Sequence edits to an antibody Fv against a Xanthomonas peptidoglycan-binding domain

The starting design was an antibody Fv modelled against a largely helical site on a peptidoglycan-binding domain-containing protein from Xanthomonas sp. MUS 060. All structures and binding effects described here were computed, and none was measured. Residues are numbered sequentially along each chain.

Target sequence: MTAHPLEPGDRSVAVQSLQQHLQAIGATDHDGKAIRDDKHYGPRTQQAVENFQRWAGREPTGIADPGTLEALQTHAQFAARQKTQDLATDRPPFGRPS

Starting design: VH: EVKLEESGGGLVQAGGSMKLSCVASGFTFSYYFMNWVRQSPEKGLEWVAEIRNKLFNYATHYAESVKGRFSISRDDSRSTVYLQMNNLRAEDTGIYYCTRGPYYPNSGRWYWGQGTSVTVSS VL: DIVLTQSPASLAVSPGQRATISCRPSESLSKSGRLGFNWFQQKPGQPPKLLIYAASKLESGVPARFTGSGSGTDFSLNIHPMEEDDIAMYFCQQKNYYTWTFGGGTKLEIK

Co-folded model of the target and the binder:
């Protein structure tokens, strides 16, 4: 796992992973705009991290500290599982292995 | 299908206590924050309490009108959320709904149970 | 807390016509705060049911004749064309962090 924070100005594959987790939960900047996964921790990414931190009951620093990174990754996994389960619940499953 | 079934309501004297339960099915209960919302003819819809999931340490939040008197809790293994209500007042009278909100604010898919009636007599 | 003022309290609309319900927050909602703004329908003897989320997004299974719009301090729910199945109470609601507030409701009837 990451032991150090990601913060505004960073450029890396780790930033892209953060951005993909933000996308997976539907997090947005302060204008409600979706986040790109461009590997650049810019103002939009910072604002999405702030919004996630507020929603999660954490201090809204806009810095993806290790605790924020872990919480976001875990929640993104839950969101993905729930999207799949919601689709199965909302309509009958199509024919499958049986 | 998502199903929420409240129980435990009824008649109680002012100053008394009551515990509501809500059993959930049709979704992965442990992923979601759960809420209680009450409704009365006088006050309309009024949010009561929220409990978060394990990821967020089961953090709880309360409306100011119930803080210190009500306690929300959950048992993920039983897919059940509870509301312990102490020192009840006449203004706590209403229909109590448990709700499952979206996994993030802009994702939709809010569900409500049928509600359980609570009447606090003086 | 943000107070949501709905108007009118009661509205009667002829079938096929347009019903418009207004909801005004006591403070201007930010663009990200708008994502937590919702409309619910409640028929007699039933719990509330989500119609519109994030101010303008239509919930799955809700007819397209329902339209949500607005920002800041002015939000509206529009129903066109009005049908008998739409007779209900309508509530706006906002969530700011962990607290929720609801509008007082609008009773919609057939004229």
């Amino acid at each position: 796992m990451t032991a150090h924070p990601l913060e505004p100005g960073d450029r890396s594959v780790a930033v892209q992973s953060l951005q993909q987790h933000l996308q997976a939960i539907g997090a947005t900047d302060h204008d409600g705009k979706a986040i790109r996964d461009d590997k650049h921790y810019g103002p939009r990414t910072q604002q999405a991290v702030e919004n996630f931190q507020r929603w999660a009951g954490r201090e809204p620093t806009g810095i993806a500290d290790p605790g924020t990174l872990e919480a976001l990754q875990t929640h993104a996994q839950f969101a993905a599982r729930q999207k799949t389960q919601d689709l199965a619940t909302d309509r009958p499953p199509f024919g499958r292995p049986s | 299908e998502v199903k929420l079934e409240e129980s435990g309501g009824g008649l109680v004297q002012a100053g008394g206590s009551m515990k509501l339960s809500c059993v959930a099915s049709g979704f992965t209960f442990s992923y979601y924050f759960m809420n209680w919302v009450r409704q009365s003819p006088e006050k309309g819809l009024e949010w009561v309490a929220e409990i978060r999931n394990k990821l967020f340490n089961y953090a709880t939040h309360y409306a100011e009108s119930v803080k210190g008197r009500f306690s929300i809790s959950r048992d993920d293994s039983r897919s059940t959320v509870y509301l312990q209500m102490n020192n009840l007042r006449a203004e706590d009278t209403g229909i109590y709904y448990c709700t499952r909100g979206p996994y993030y604010p802009n994702s939709g898919r809010w569900y409500w149970g049928q509600g359980t009636s609570v009447t606090v007599s003086s | 807390d943000i107070v949501l003022t709905q108007s009118p309290a009661s509205l009667a609309v002829s079938p096929g016509q347009r019903a418009t319900i207004s909801c005004r927050p006591s403070e201007s909602l930010s663009k990200s705060g708008r994502l937590g703004f919702n409309w619910f329908q409640q028929k007699p003897g039933q719990p509330p049911k989500l119609l519109i989320y994030a101010a303008s997004k239509l919930e799955s299974g809700v007819p397209a004749r329902f339209t949500g719009s607005g920002s800041g301090t002015d939000f509206s729910l529009n129903i066109h064309p009005m049908e008998e199945d739409d007779i209900a109470m309508y509530f706006c609601q906002q969530k700011n962090y962990y607290t929720w507030t609801f509008g007082g409701g609008t009773k919609l009837e057939i004229k």

Heavy F33, R52, F56, Y104 and P105 gathered around target W55. Heavy T28, Y31, Y32, L55 and Y103 lay along the helical stretch from target A71 to Q85, and heavy R109 formed salt bridges with target D86 and D90. Light K31 and S32 reached target D31 and H30, respectively, while light Y97 rested against target R54. This design served as the parent sequence, and each variant was compared with the parent sequence current at the time.

Heavy F27W, F33V and R100L together were predicted to be harmful. Heavy W27 reached target Q85, but the smaller heavy V33 no longer met target W55, and heavy L100 gave up the arginine's faint contact with target Q82 and D86. The Fv shifted, and lost aromatic packing may have contributed to the decline.

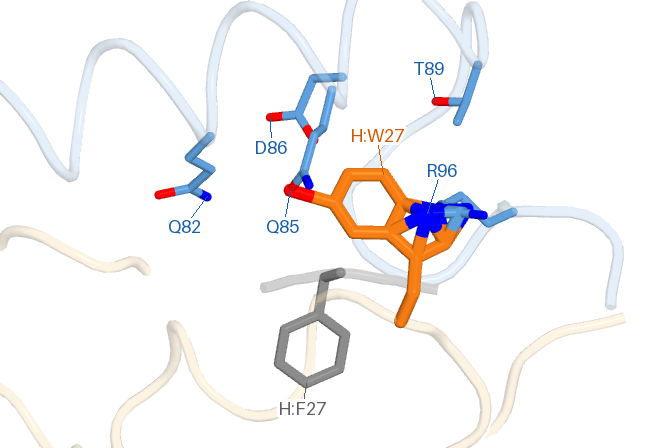
Heavy F27W near target Q82, Q85 and D86, with the old side chain in gray, the new one in orange and target residues in blue. Here and below, any dashes link polar atoms that lie close in one sampled model; the text counts only contacts that most of the models share.

Heavy P105G with Y111H was expected to hurt greatly. Heavy P105 had packed against target W55, whereas heavy Y111 only grazed target D90. The variant could not be placed reliably. Glycine removes both proline's ring and its backbone restraint, which might have loosened CDR-H3.

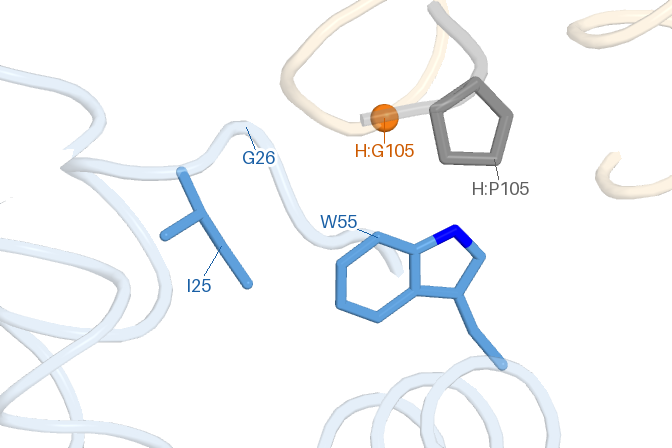
Heavy P105G, laid onto the earlier design's pose, with target I25, G26 and W55.

With heavy F56Y, heavy Y103L and light T99S, predicted affinity was higher. In CDR-H2, heavy Y56 traded contact with target W55 for packing and a hydrogen bond with target H75. In CDR-H3, heavy Y103 had spanned target I25, A79 and Q82 and bonded to H75 through its backbone; the more compact leucine settled against target F78 and A79 as the pose shifted. Light position 99 made no lasting contact either way. No edit could be credited alone, and all three entered the parent sequence.

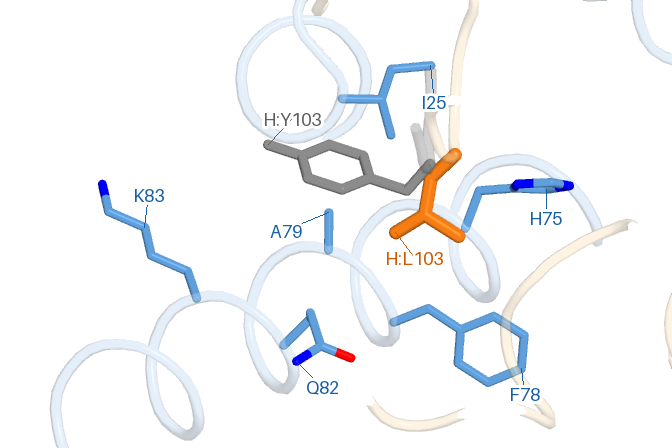
Heavy Y103L among target I25, H75, F78, A79 and Q82.

Predicted affinity was much lower for heavy Y31M with light S32T. Heavy Y31 had covered target F78, R81 and Q82, a surface plausibly better suited to a flat ring than to flexible methionine. Light S32 had only brushed target R54. No dependable pose emerged, and the parent sequence was kept.

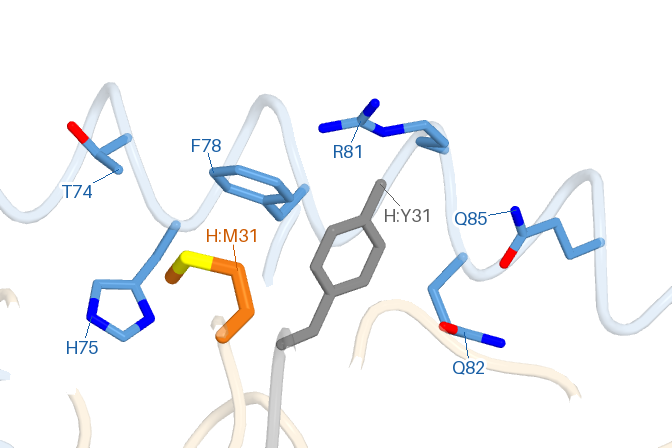
Heavy Y31M beside target F78, R81 and Q82.

Heavy Y56F, a reversion, and light K95D were together expected to help greatly. Without its hydroxyl, heavy F56 gave up the hydrogen bond to target H75 and returned to target W55, still touching A56. Heavy L55 gained packing on target H75 and F78, and the heavy L103 backbone bonded to target H75. Light position 95 had no persistent target contact before or after, so any effect of its charge reversal was presumably indirect. Both edits were carried into the parent sequence.

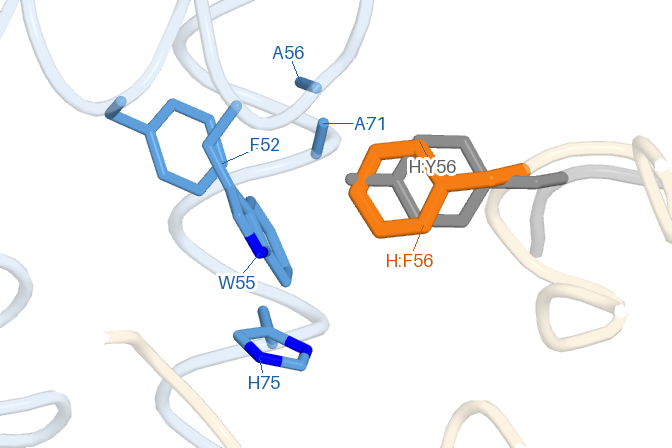
Heavy Y56F near target W55, A56 and H75.

The combination of heavy P105F, heavy N106T and light S32H was predicted to be very harmful. Heavy F105 left target W55 for G26, A27 and N51, and the Fv moved. Heavy T106 and light H32, like the residues they replaced, made only glancing contacts. A bulky ring apparently did not reproduce proline's fit.

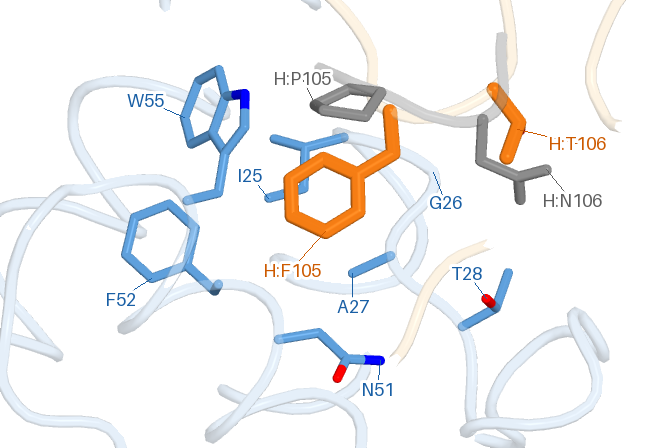
Heavy P105F and N106T with target G26, A27, N51 and W55.

A variant carrying heavy Y31D, heavy L103Y and light Y98L had much lower predicted affinity. Heavy D31 formed a salt bridge with target R81, and heavy Y103 extended beyond the leucine's site at target H75 and A79 to reach W55, F78 and Q82. Light L98 lost faint contacts with target R54 and G57. The pose shifted, separating heavy L55 from target A71 and light K31 from its salt bridge with target D31. The new contacts seemingly failed to compensate.

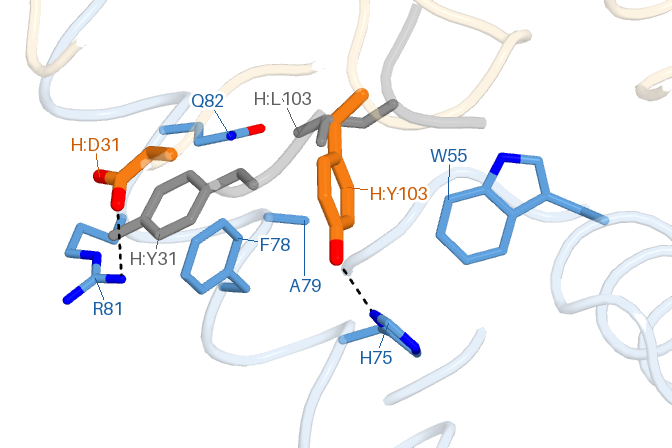
Heavy L103Y and Y31D with target W55, H75, F78 and R81.

Heavy R52M, F56I and Y104W were expected to hurt severely. All three positions had engaged target W55: heavy R52 bonded to its backbone, while heavy F56 and Y104 packed against it. Methionine cannot donate that hydrogen bond, and the other edits reshaped the neighbouring packing. The pose was too uncertain to reveal which mattered.

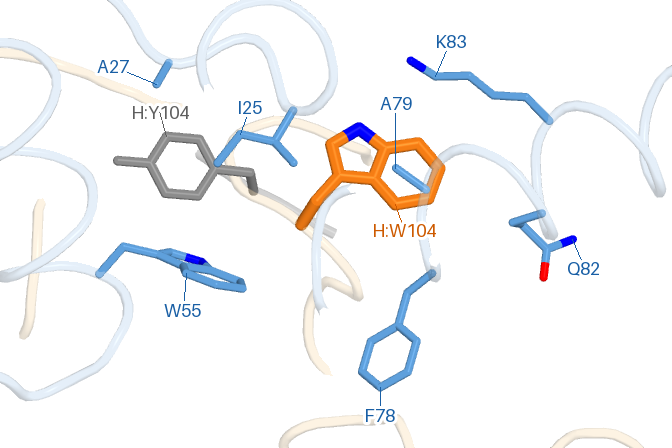
Heavy Y104W near target I25, A27 and W55.

Pairing heavy F56N with Y104F was predicted to be strongly harmful. The small, polar heavy N56 only skimmed target A56 and G57. Heavy Y104 had packed against target I25, A27, F52 and W55 and bonded to the F52 backbone; phenylalanine retained only I25. Both positions thus let go of target W55 in a shifted pose.

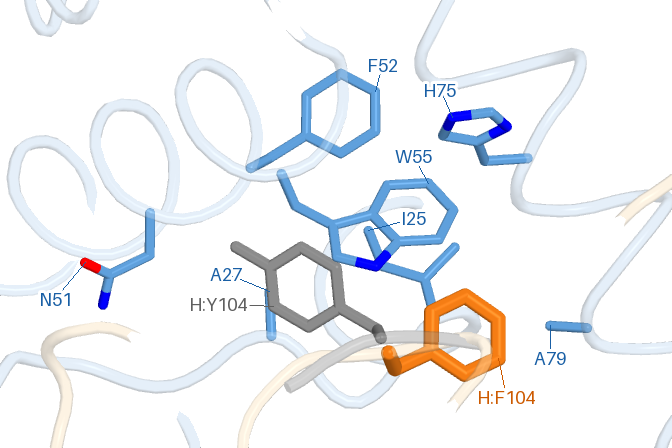
Heavy Y104F with target I25, A27, F52 and W55.

Heavy L55I and P105V lowered predicted affinity sharply. Heavy L55 had fitted against target A71, T74, H75 and F78, and heavy P105 against target W55. Both replacements stayed hydrophobic but branch close to the backbone, so shape may have mattered, although no trustworthy pose was available to show it.

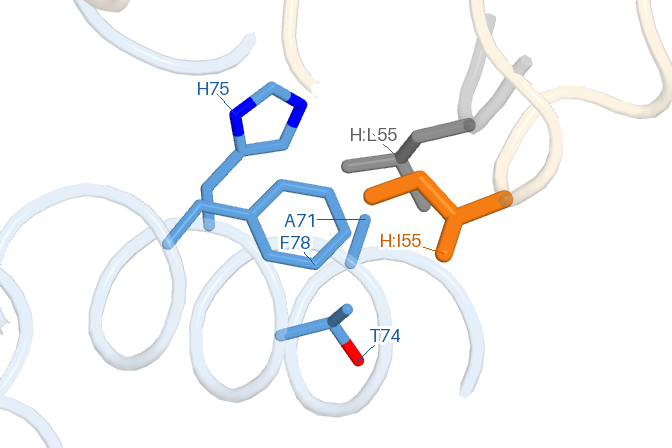
Heavy L55I beside target A71, T74, H75 and F78.

Heavy P105D, light S60F and light Y97F were together expected to hurt badly. Aspartate put a charge where proline had met the target W55 ring. Light Y97, which had lain against target R54 and W55, lost its hydroxyl, while light S60 had been clear of the target. The complex could not be modelled with confidence, leaving the cause unresolved.

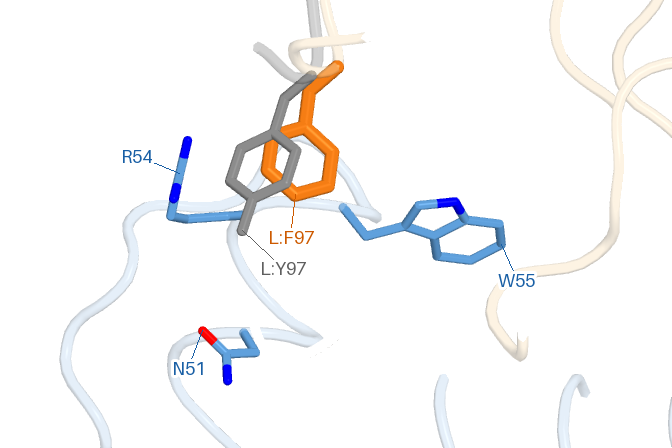
Light Y97F near target N51, R54 and W55.

For heavy Y32H, F33M and Y104M, predicted affinity was lower. Heavy H32 added a hydrogen bond to target Q82, heavy M33 stayed on target W55, and heavy M104 kept the tyrosine's packing partners without its bond to the target F52 backbone. Elsewhere, light K31 lost target H30 and D31. Preserving the packing partners was not enough in this combination.

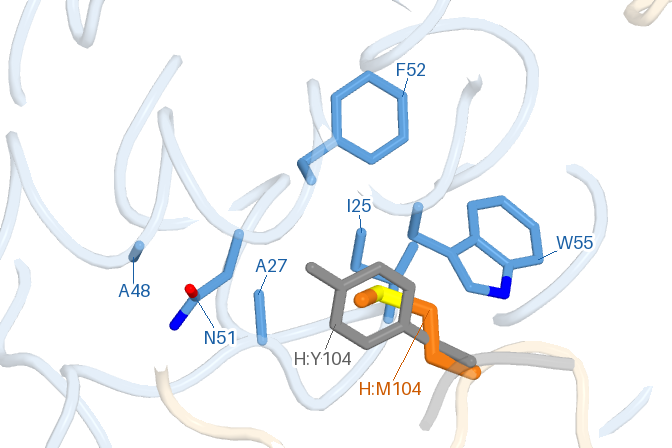
Heavy Y104M among target I25, A27, F52 and W55.

Heavy Y104H with light S60V was predicted to be very harmful. Heavy H104 packed only against target I25 and bonded to its backbone, while light position 60 remained out of contact. The Fv shifted and heavy L55 lost target H75 and F78, perhaps because the polar ring favored a different seating.

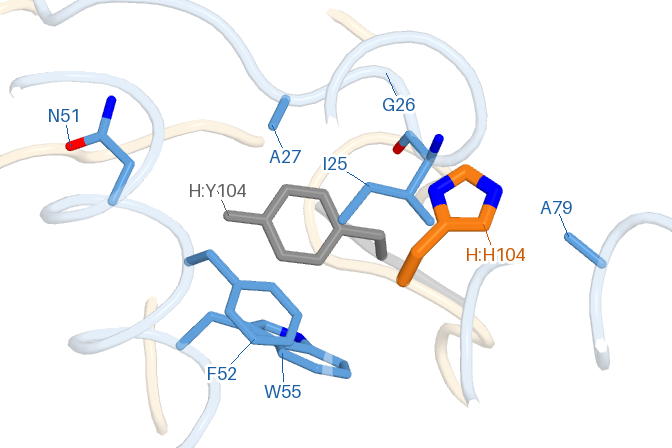
Heavy Y104H with target I25, F52 and W55.

The set of heavy Y104I, heavy N106H and light S60N was expected to hurt. Heavy I104 touched target I25 and A79, forfeiting A27, F52 and W55. Heavy H106 lost the asparagine's marginal contact with target G26 and T28, and light N60 stayed away from the target. New hydrogen bonds elsewhere, including one from heavy T28 to target Q82, apparently did not offset the changes.

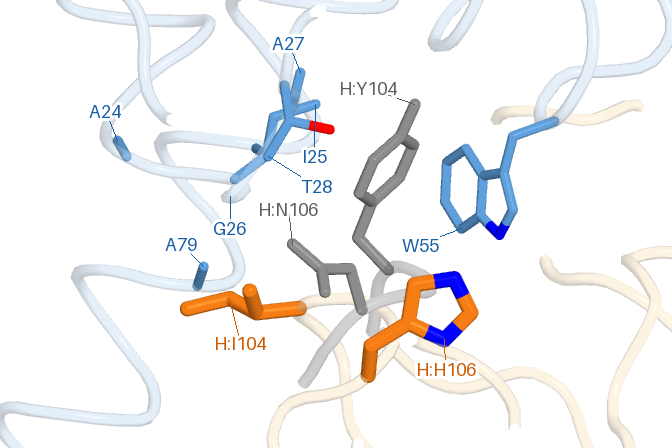
Heavy Y104I and N106H near target I25, G26, W55 and A79.

Predicted affinity fell steeply with heavy F27S and light K31T. Short, neutral light T31 lost the lysine's packing on target H30 and its salt bridge with target D31. Heavy F27 had scarcely touched target Q82, yet in this variant neighbouring heavy T28 lost its hydrogen bonds to target Q82 and Q85. The phenylalanine may have supported CDR-H1 from within.

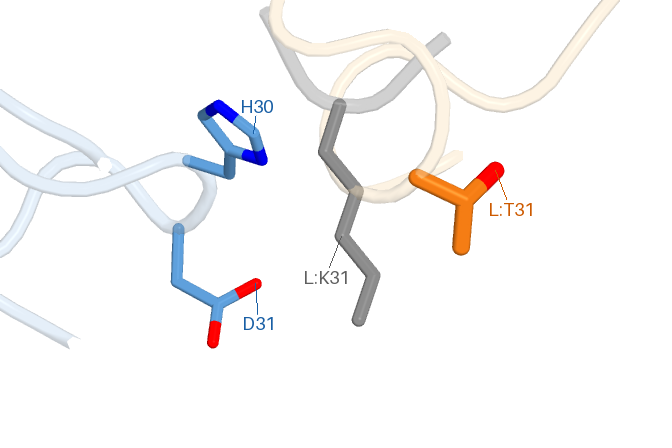
Light K31T beside target H30 and D31.

Heavy Y104G with light L35I was predicted to be harmless, leaving the design about level with the parent sequence, which was retained. Heavy G104 barely reached target I25 and W55, while light I35 firmed up a contact with target G32. Heavy R52 gained a bond to the target A56 backbone, and heavy N53 one to target H75. These gains may have compensated, but the contacts did not clearly explain why removing the ring was tolerated.

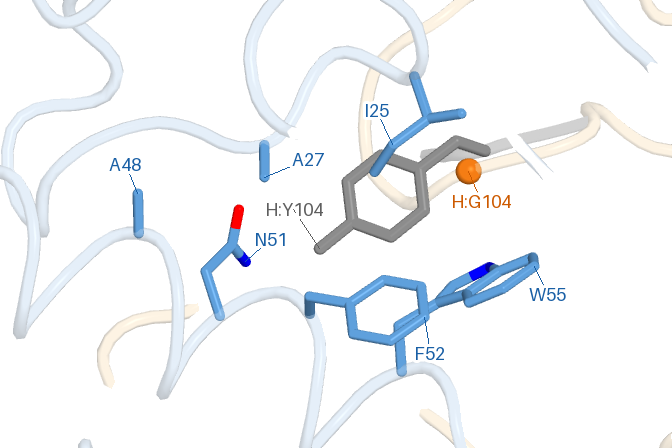
Heavy Y104G with target I25, A27, F52 and W55.

Heavy S107Q and light L29I were predicted to be helpful. Heavy S107 had made no sustained contact, whereas the longer glutamine hydrogen-bonded to the backbone of target G26, in a loop. Light position 29 remained off the interface, and light Y97 lost its packing on target W55. The new bond was a plausible, though not isolated, source of the gain. Both edits joined the parent sequence.

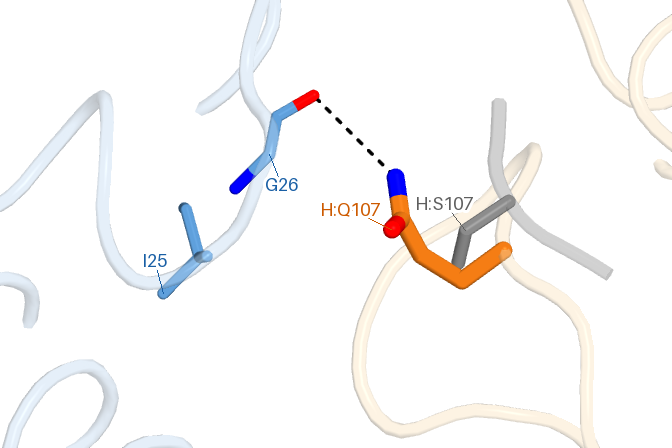
Heavy S107Q near target I25 and G26.

Heavy L103Y with Y104F gave much lower predicted affinity. Heavy Y103 packed against target W55 and F78 and still bonded to H75, but lost the leucine's backbone bond and its contact with target A79. Heavy F104 packed broadly without bonding to the target F52 backbone. The pose shifted, pulling heavy Y31 from target R81 and heavy Y32 from target Q82.

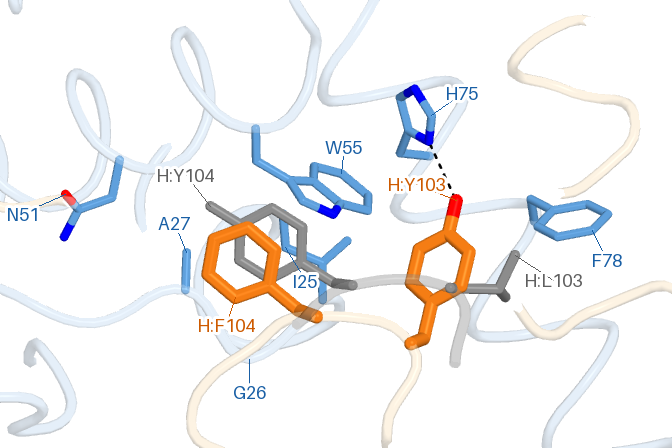
Heavy Y104F and L103Y with target I25, W55, H75 and F78.

The best design overall carried heavy Y103L and S107Q with light L29I, K95D and T99S. Its modelled interface was confident, and its predicted affinity was much higher than that of the starting design.

Final design: VH: EVKLEESGGGLVQAGGSMKLSCVASGFTFSYYFMNWVRQSPEKGLEWVAEIRNKLFNYATHYAESVKGRFSISRDDSRSTVYLQMNNLRAEDTGIYYCTRGPLYPNQGRWYWGQGTSVTVSS VL: DIVLTQSPASLAVSPGQRATISCRPSESISKSGRLGFNWFQQKPGQPPKLLIYAASKLESGVPARFTGSGSGTDFSLNIHPMEEDDIAMYFCQQDNYYSWTFGGGTKLEIK

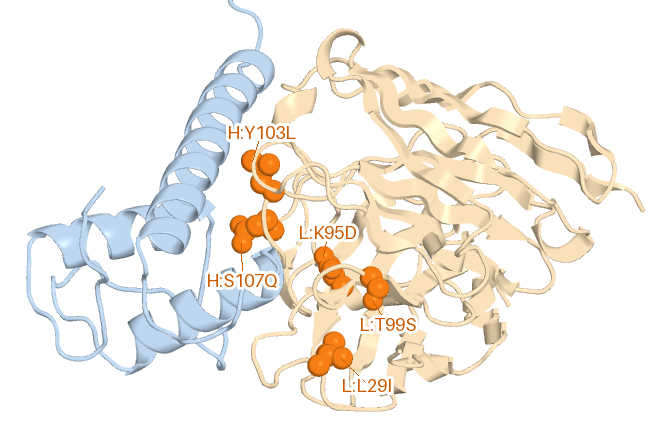
The final complex, with the target in pale blue, the binder in pale orange and side chains differing from the start as orange spheres.

The predictions favored a binder that enclosed target W55 with aromatic heavy F33 and F56, the compact ring of heavy P105 and a backbone-directed hydrogen bond from heavy R52. Along target A71 to Q85, they favored leucines at heavy 55 and 103, tyrosines at heavy 31 and 32, and hydrogen bonding from heavy T28. Polar partners completed the interface: heavy Q107 for the target G26 backbone, heavy R109 for target D86, and light S32 and Y97 for target R54. Tyrosine remained the preferred residue at heavy 104, although the glycine variant suggested that its ring was not indispensable.

The predictions argued against replacing heavy P105, restoring tyrosine at heavy 103, removing the ring at heavy 31 or 56, or making heavy F27S and light K31T together. Because edits always came in groups, these preferences were inferences. Added contacts alone were a poor guide, since several variants gained hydrogen bonds or salt bridges and still had lower predicted affinity.